# Designing a Minibinder Against a Bdellovibrio YceI Family Protein

One arginine stands out on this target. It lies on a helical stretch beside a glutamate and a leucine, so a binder here must satisfy charge and greasy surface side by side. The target is a YceI family protein from Bdellovibrio sp., and the binder is an 81-residue helical minibinder. Structures and outcomes alike are computed by a prediction model, not measured, and may not reflect real binding.

Target sequence: MKMFVASMLVTLGVSSAYAQSAMVDVVLNPMGDFKAKTTQVKGEATVKGDEVSAQNIVVNLKSLTTGVELRDKHTQKHLETTKFPEAVLVSATGKGGKGTGKIKIRGVEKEIAGTYKVQGKILSADFKLNLSDFGMTDINYMGVGVEDTVTLHVTVPVKAAN

Starting binder sequence: SAEDERKARKLARKLLRYVEEHPGDLRNEQFRRVYEVARRFLEGDDEALVEYFGKRSRSELIRRFKYAIAAEYVFEDEDDD

The predicted pose of the binder on its target:
Amino acid sequence: MKMFVASMLVTLGVSSAYAQSAMVDVVLNPMGDFKAKTTQVKGEATVKGDEVSAQNIVVNLKSLTTGVELRDKHTQKHLETTKFPEAVLVSATGKGGKGTGKIKIRGVEKEIAGTYKVQGKILSADFKLNLSDFGMTDINYMGVGVEDTVTLHVTVPVKAAN
Amino acid sequence: SAEDERKARKLARKLLRYVEEHPGDLRNEQFRRVYEVARRFLEGDDEALVEYFGKRSRSELIRRFKYAIAAEYVFEDEDDD
């Protein structure tokens, strides 16, 4: 039995050498999508029993890339990364695969809610936010616009509490 | 429409010029695929549109292609500077 698919899954497991990462799914209208990614994420989640928590998880927005240089430059402008170089998860708690927290982007702090999974020493979380809540509106080019709701996928290492 | 075709050709030429100065973006698979469709389209090879979008009317293929190229530039300010 050849395990070529399993080998690719093991290869994806090697990408866990990036124990911290952030990725944003951006959906366009009327059509299209892209991803913006970074591995410059600082901080850890704490697991205590069936509860999780995190404080001060910091994402370096200047390192965020869409894989296309022109798009990256304009993404930085919209995020105002010269003035606001970081996205910060100020605090978050979760239980039973669901969590809430507060995130600060472009100087604006908002509550968020989402889901998470702990697998080994890695916590993965997914949550949505609205770009307009953070002052990012009217993004379009030649009839293509950006859907207001984006999905964030974040992974951080887990530090067990005693 | 004729307007969609005019815009698609304009955007395709713009994309080809951009790649001449920024070939590194071709390492992005999504961007590279759109670039290759743009190049073939400008050469008169409309089959590239069918391969990328599937069988559709030519007008629908052109409209979708226009948006696909524009999506690679999203966030660019059009003549604002």

The arginine is target R71, with E69 and L70 before it and H74 one turn on. Around this helix lie the loop residues G67 and V68, the strand residue D33, and a second loop running through Y141, M142 and V144. In the starting model, binder E72 forms a salt bridge with R71, binder Y18 reaches L70, and binder D25, N28 and F31 cover the V68 side. Binder Y67 lies against P30, M31, G143 and V144, while the binder's C-terminal loop, residues 73 to 76, crosses the region around H74 and Y141. Each trial below changes the best design so far.

## Trial 1: D to R at position 25

The D to R variant at position 25 is likely to bind the target far less avidly than the best design so far, which stays as it was. D25, on the binder's second helix, touches target V68 and E69 and hydrogen-bonds to the backbone of E69, despite the like charge of E69's own side chain. R25 has no reliably modelled position. Arginine could in principle attract E69, but its greater size and reversed charge probably do not suit the place the aspartate fills.

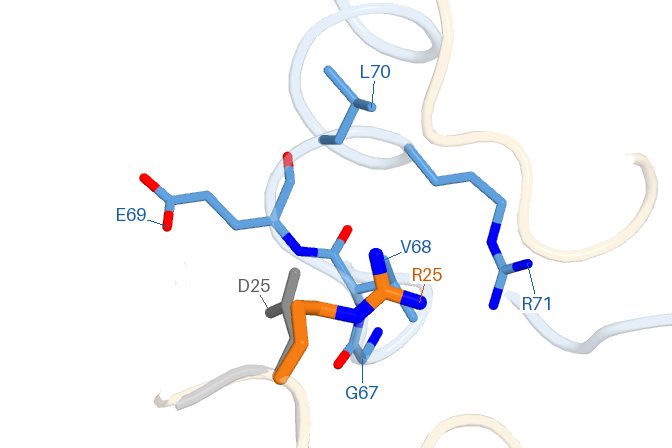
D25R, with the variant laid onto the earlier design's pose, near target V68, E69 and R71; the old side chain is gray, the new one orange and the target's residues blue. Here and below, any dashes link polar atoms that lie close in one sampled model; only those that persist from model to model count as bonds in the text.

## Trial 2: Q to K at position 30

Q to K at position 30 is predicted to leave binding to the target about unchanged, and the best design so far is kept. Q30, on the binder's third helix, hydrogen-bonds to the backbone of target D33. K30 keeps that bond and adds a salt bridge with the D33 side chain. The opposite charges match well, yet the added contact brings no clear predicted gain, and the contacts do not say why.

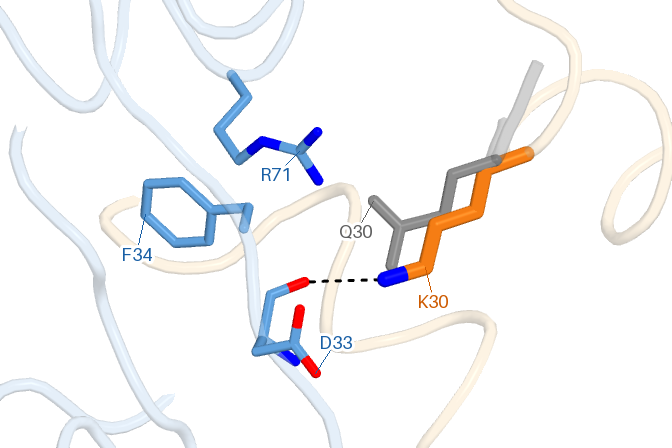
Q30K beside target D33, F34 and R71.

## Trial 3: R to I at position 64

Substitution R to I at position 64, standing against the best design so far: in the predictions it roughly matches it, and it is not carried forward. R64, on the fifth helix, rests against target M31. In the variant the whole binder settles differently, and I64 meets V144 instead. One nonpolar contact may simply be standing in for another, though the shifted placement makes a residue-by-residue comparison loose.

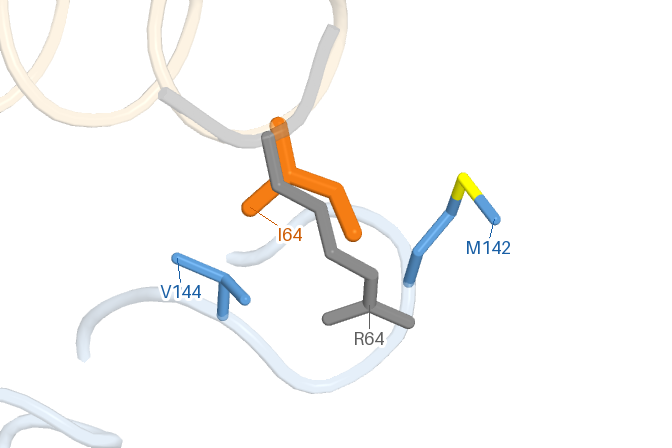
R64I, with the old binder laid onto the new pose, near target M142 and V144.

## Trial 4: F to R at position 31

Substitution F to R at position 31 has a predicted effect that is strongly unfavorable for binding, so the best design so far stands. F31, on the third helix, lies against target V68, a nonpolar partner for a nonpolar ring. The model finds no dependable position for R31. A likely reason is polarity: a charged side chain is a poor replacement for phenylalanine beside a valine.

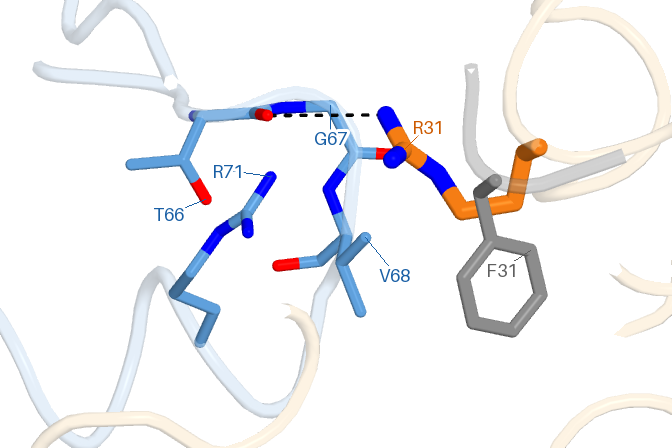
F31R near target T66, G67, V68 and R71.

## Trial 5: F to I at position 75

The F to I variant at position 75 is likely to bind the target about as well as the best design so far, which remains in place. F75, in the C-terminal loop, touches a broad set of target residues: F34, R71, H74, T75, H78, I139 and V146. I75 keeps no steady contact with the target, and the binder as a whole is placed differently. The contacts at this position do not explain why the prediction holds level.

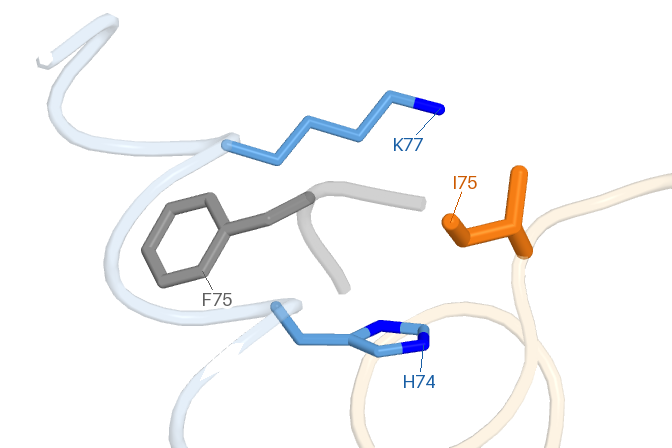
F75I, with the old binder laid onto the new pose, near target H74 and K77.

## Trial 6: Y to D at position 73

Y to D at position 73 is predicted to weaken binding to the target, and the best design so far does not change. Y73 begins the C-terminal loop and lies against target L70 and Y141. D73 cannot be placed with confidence. The small, charged aspartate probably offers little to a leucine and a tyrosine ring, so its polarity is a plausible cause.

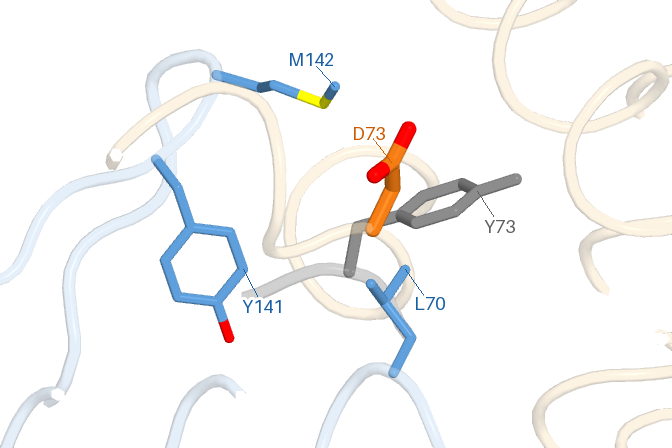
Y73D near target L70, Y141 and M142.

## Trial 7: E to H at position 76

Substitution E to H at position 76, standing against the best design so far: it is expected to match it closely, and it is not adopted. E76, in the C-terminal loop, rests against target H74 and Y141. H76 keeps both neighbors and adds a hydrogen bond to H74. Both side chains are polar and can lie along this patch, which may be why the exchange costs nothing and gains nothing clear.

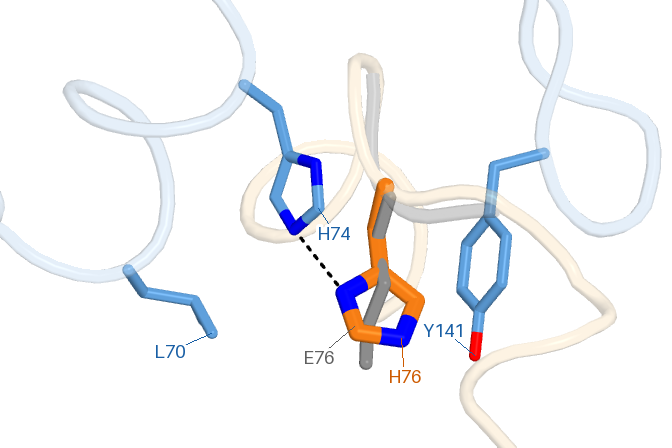
E76H near target L70, H74 and Y141.

## Trial 8: Y to A at position 73

Substitution Y to A at position 73 has a predicted effect that is favorable for binding, and the variant becomes the best design so far. Y73 touches target L70 and Y141. A73 keeps Y141, meets R71, and its backbone hydrogen-bonds to H74. Elsewhere, binder Y18 gains V68 and a hydrogen bond to the backbone of E69, and H22 gains contact with E69. In exchange, K14 loses its hydrogen bond to Y141, N28 loses V68 and V74 loses L28. The smaller side chain may let the loop sit closer to the target helix; unlike aspartate, it is also uncharged.

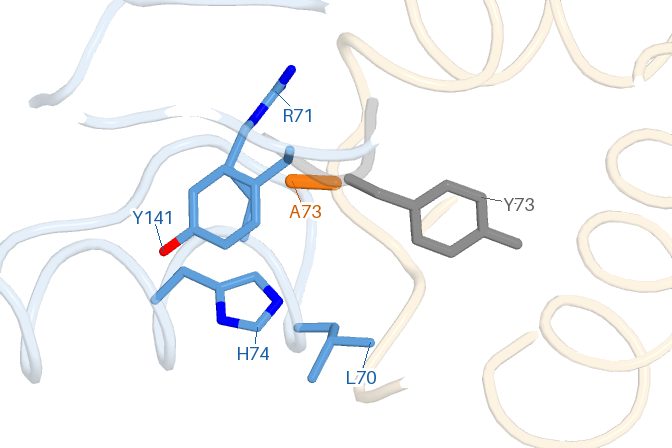
Y73A near target L70, R71, H74 and Y141.

## Trial 9: Q to K at position 30

This substitution returns, now in a binder carrying A73. The Q to K variant at position 30 is likely to bind the target more avidly than the best design so far, and it takes that place. K30 again keeps the hydrogen bond to the backbone of target D33 and adds the salt bridge with D33. Around it, V74 gains H74 and Y141 and F75 gains L70, while F75 loses a backbone hydrogen bond to H74 and E76 loses L70. Opposite charge plausibly helps, but the same local contacts brought no clear gain in the earlier background, so the benefit seems to depend on context.

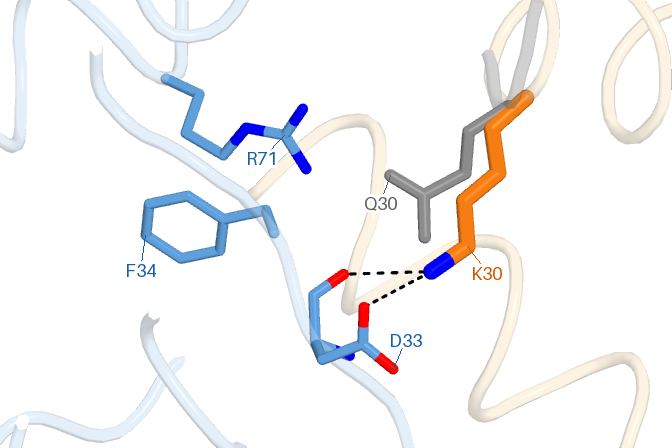
Q30K, in the design carrying A73, beside target D33, F34 and R71.

## Trial 10: N to R at position 28

N to R at position 28 is predicted to weaken binding to the target severely, and the best design so far is retained. N28, in the loop before the third helix, now hydrogen-bonds to the backbone of target T66 and lies against G67. R28 has no trustworthy modelled position. Arginine's length and positive charge may both be ill suited to this spot.

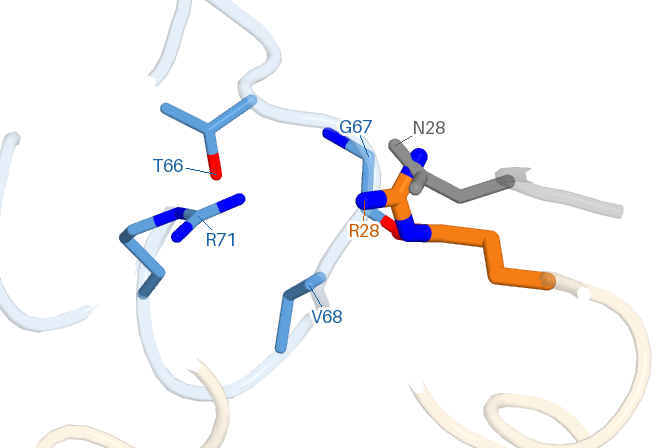
N28R near target T66, G67, V68 and R71.

## Trial 11: A to W at position 71

Substitution A to W at position 71, standing against the best design so far: it is predicted to fall far short, and it is set aside. A71, on the fifth helix, makes a backbone hydrogen bond to target R71. W71 loses that bond but lies against L28, F34 and V144, and N28 loses its contact with G67. The new nonpolar contacts would seem welcome, so the likelier problem is size: a large ring where the interface has held a methyl group.

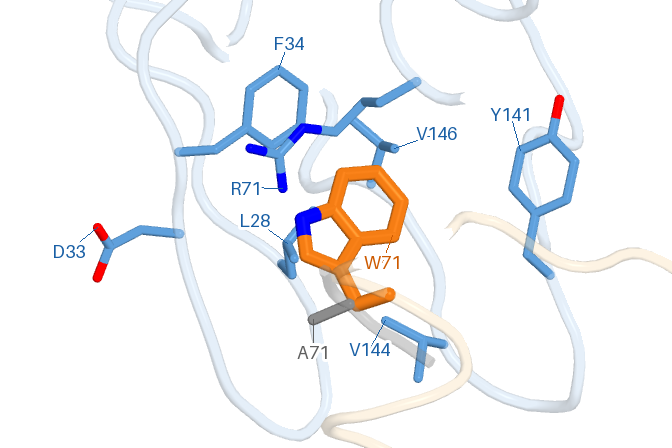
A71W near target L28, F34, R71 and V144.

## Trial 12: Y to F at position 18

Substitution Y to F at position 18 has a predicted effect that is highly unfavorable for binding, so the best design so far is unchanged. Y18, on the first helix, touches target V68 and L70 and hydrogen-bonds to the backbone of E69 and L70. F18 keeps only the contact with L70, and N28 loses its hydrogen bond to T66. The two side chains differ by a single hydroxyl group, so losing its hydrogen bonds is the probable cause.

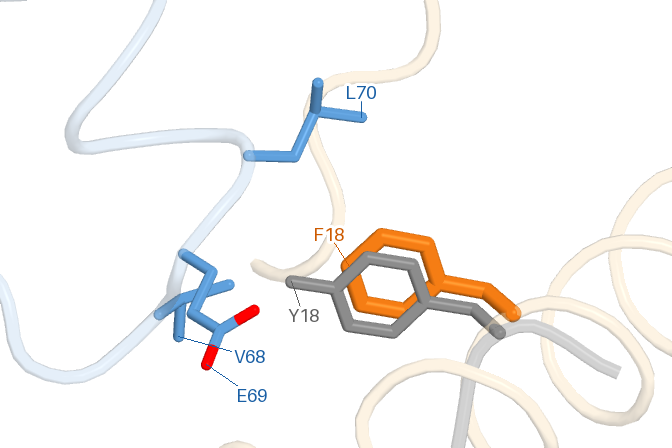
Y18F near target V68, E69 and L70.

## Trial 13: A to N at position 70

The A to N variant at position 70 is likely to bind the target about as well as the best design so far, which is kept. A70, on the fifth helix, touches target V144. N70 retains that contact, reaches M142 and hydrogen-bonds to its backbone, while binder D77 loses its own contact with M142. Putting a polar side chain among largely nonpolar neighbors may offset the added bond.

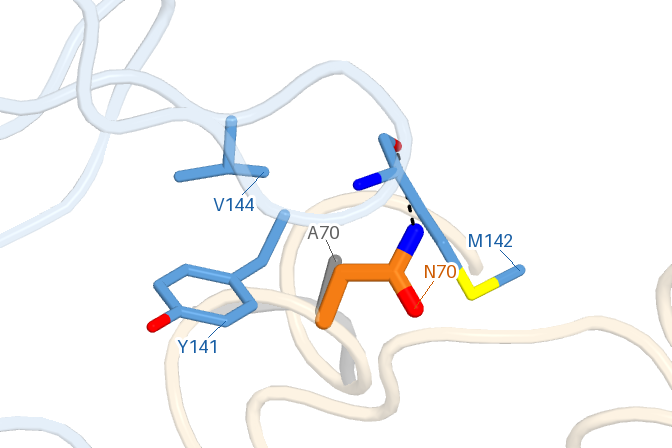
A70N near target Y141, M142 and V144.

## Trial 14: F to I at position 75

This exchange, too, is repeated in the newer background. F to I at position 75 is now predicted to weaken binding to the target, and the best design so far holds. F75 here lies against target L70. I75 makes only slight contact with L70 and M142, and N28 loses both its hydrogen bond to T66 and its contact with G67. Isoleucine is nonpolar but lacks the flat aromatic ring, which may be what L70 favors in this arrangement.

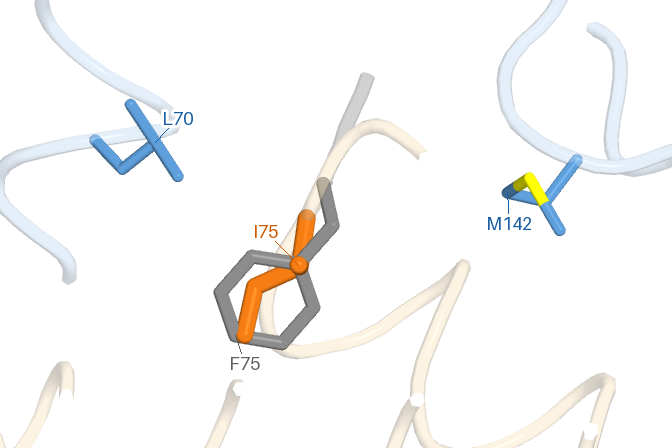
F75I, in the design carrying A73 and K30, near target L70 and M142.

## Trial 15: V to P at position 74

Substitution V to P at position 74, standing against the best design so far: it is predicted to outperform it, and it is carried forward. V74, in the C-terminal loop, touches target R71, H74 and Y141 and makes a backbone hydrogen bond to H74. P74 keeps all of this and adds L70, while A70 gains M142. Proline is compact and nonpolar, so the extra contact with a leucine is a reasonable, if partial, explanation.

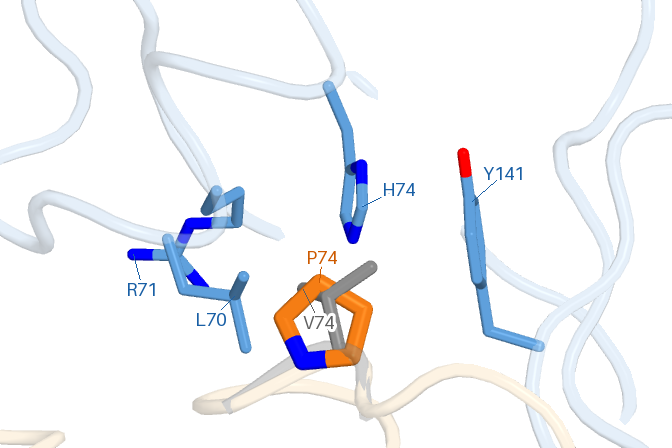
V74P near target L70, R71, H74 and Y141.

## Trial 16: E to Y at position 72

Substitution E to Y at position 72 has a predicted effect that is markedly unfavorable for binding, and the best design so far stays. E72, on the fifth helix, forms the salt bridge with target R71. Y72 has only faint contact with D33, V68 and R71. N28 also loses G67, and K30 loses its hydrogen bond to the backbone of D33. The simplest inference is charge: tyrosine carries no negative charge to pair with the arginine.

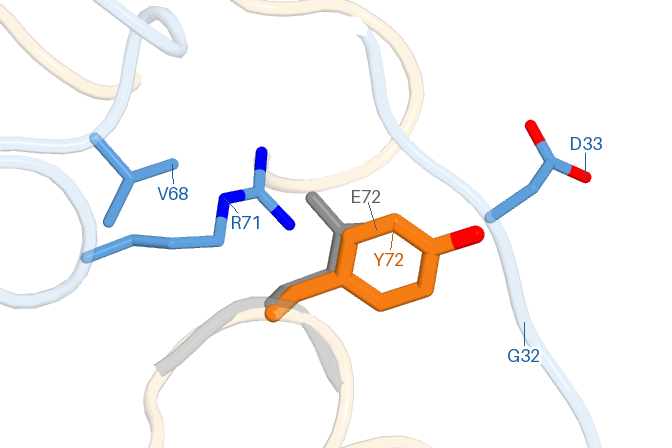
E72Y near target D33, V68 and R71.

## Trial 17: N to E at position 28

The N to E variant at position 28 is likely to bind the target about as well as the best design so far, which is not replaced. N28 hydrogen-bonds to the backbone of target T66 and touches G67. E28 keeps only G67; elsewhere A70 loses M142 and E76 loses Y141. Since the prediction holds level, the T66 bond seems dispensable here, and the trouble with arginine at this position more likely lies in its size or positive charge.

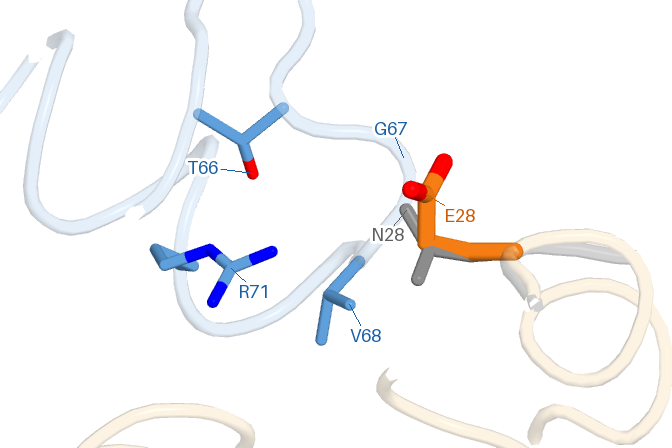
N28E near target T66, G67, V68 and R71.

## Trial 18: F to M at position 75

F to M at position 75 is predicted to weaken binding to the target, and the best design so far is left as it is. Like F75, M75 lies against target L70. The losses are elsewhere: N28 gives up its hydrogen bond to T66, and E76 gives up H74 and Y141. Methionine is nonpolar and flexible but not aromatic, so the ring again appears to matter.

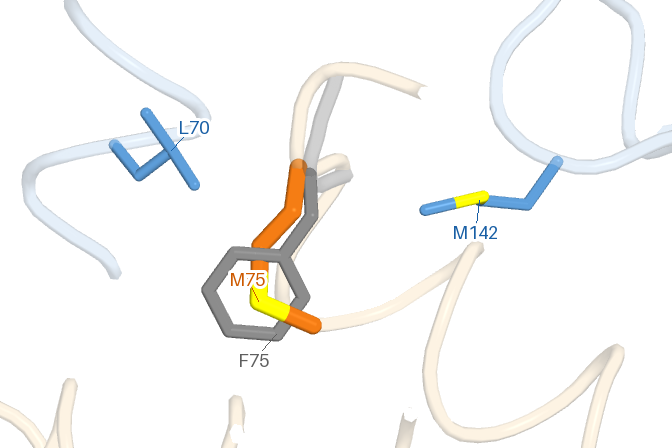
F75M near target L70 and M142.

## The final design

The overall best is the variant from the V to P trial at position 74. It carries three substitutions relative to the start, Q30K, Y73A and V74P, and is predicted to bind far better than the starting design.

Final binder sequence: SAEDERKARKLARKLLRYVEEHPGDLRNEKFRRVYEVARRFLEGDDEALVEYFGKRSRSELIRRFKYAIAAEAPFEDEDDD

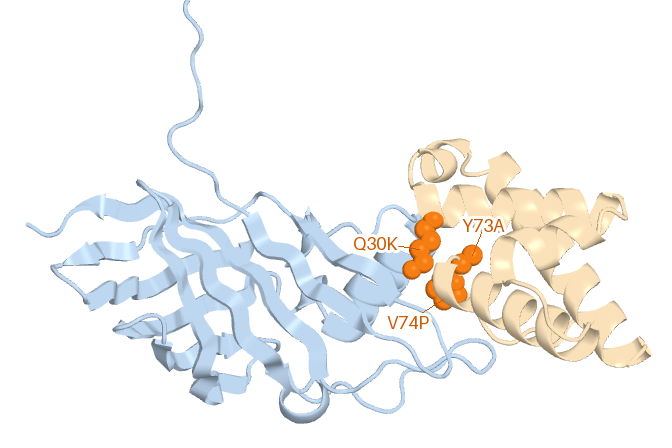
The whole final complex, with the target pale blue, the binder pale orange and the side chains that differ from the start as orange spheres.

## What this target wants from a binder

The predictions favor a binder that answers the target helix around R71 with the right group at each point. Position 72 should be acidic, to pair with R71. Position 18 should be tyrosine, whose hydroxyl reaches the backbone of E69 and L70 while its ring covers L70. Position 25 favors aspartate over arginine, even with E69 close by, and position 31 favors phenylalanine over arginine against V68. No other replacements are tested at these four positions, so near relatives remain open questions.

Position 30 suits lysine, facing D33, though its predicted benefit appears only once A73 is present. In the C-terminal loop, position 73 favors small, uncharged alanine over tyrosine or aspartate, and position 74 favors proline over valine. Position 75 favors phenylalanine in the later designs, where isoleucine and methionine both fall behind; in the starting design isoleucine holds level.

Some positions are more forgiving. Position 28 accepts asparagine or glutamate but not arginine, position 70 accepts alanine or asparagine, and in the starting design position 76 accepts glutamate or histidine and position 64 arginine or isoleucine. Position 71 should stay small, since tryptophan is predicted to cost much despite its new contacts.

The things to avoid are arginine at positions 25, 28 and 31, a bulky ring at position 71, and the loss of the groups that serve R71 and the E69 and L70 backbone. A longer list of contacts does not by itself promise a better predicted binder, and the same substitution can fare differently once its neighbors change.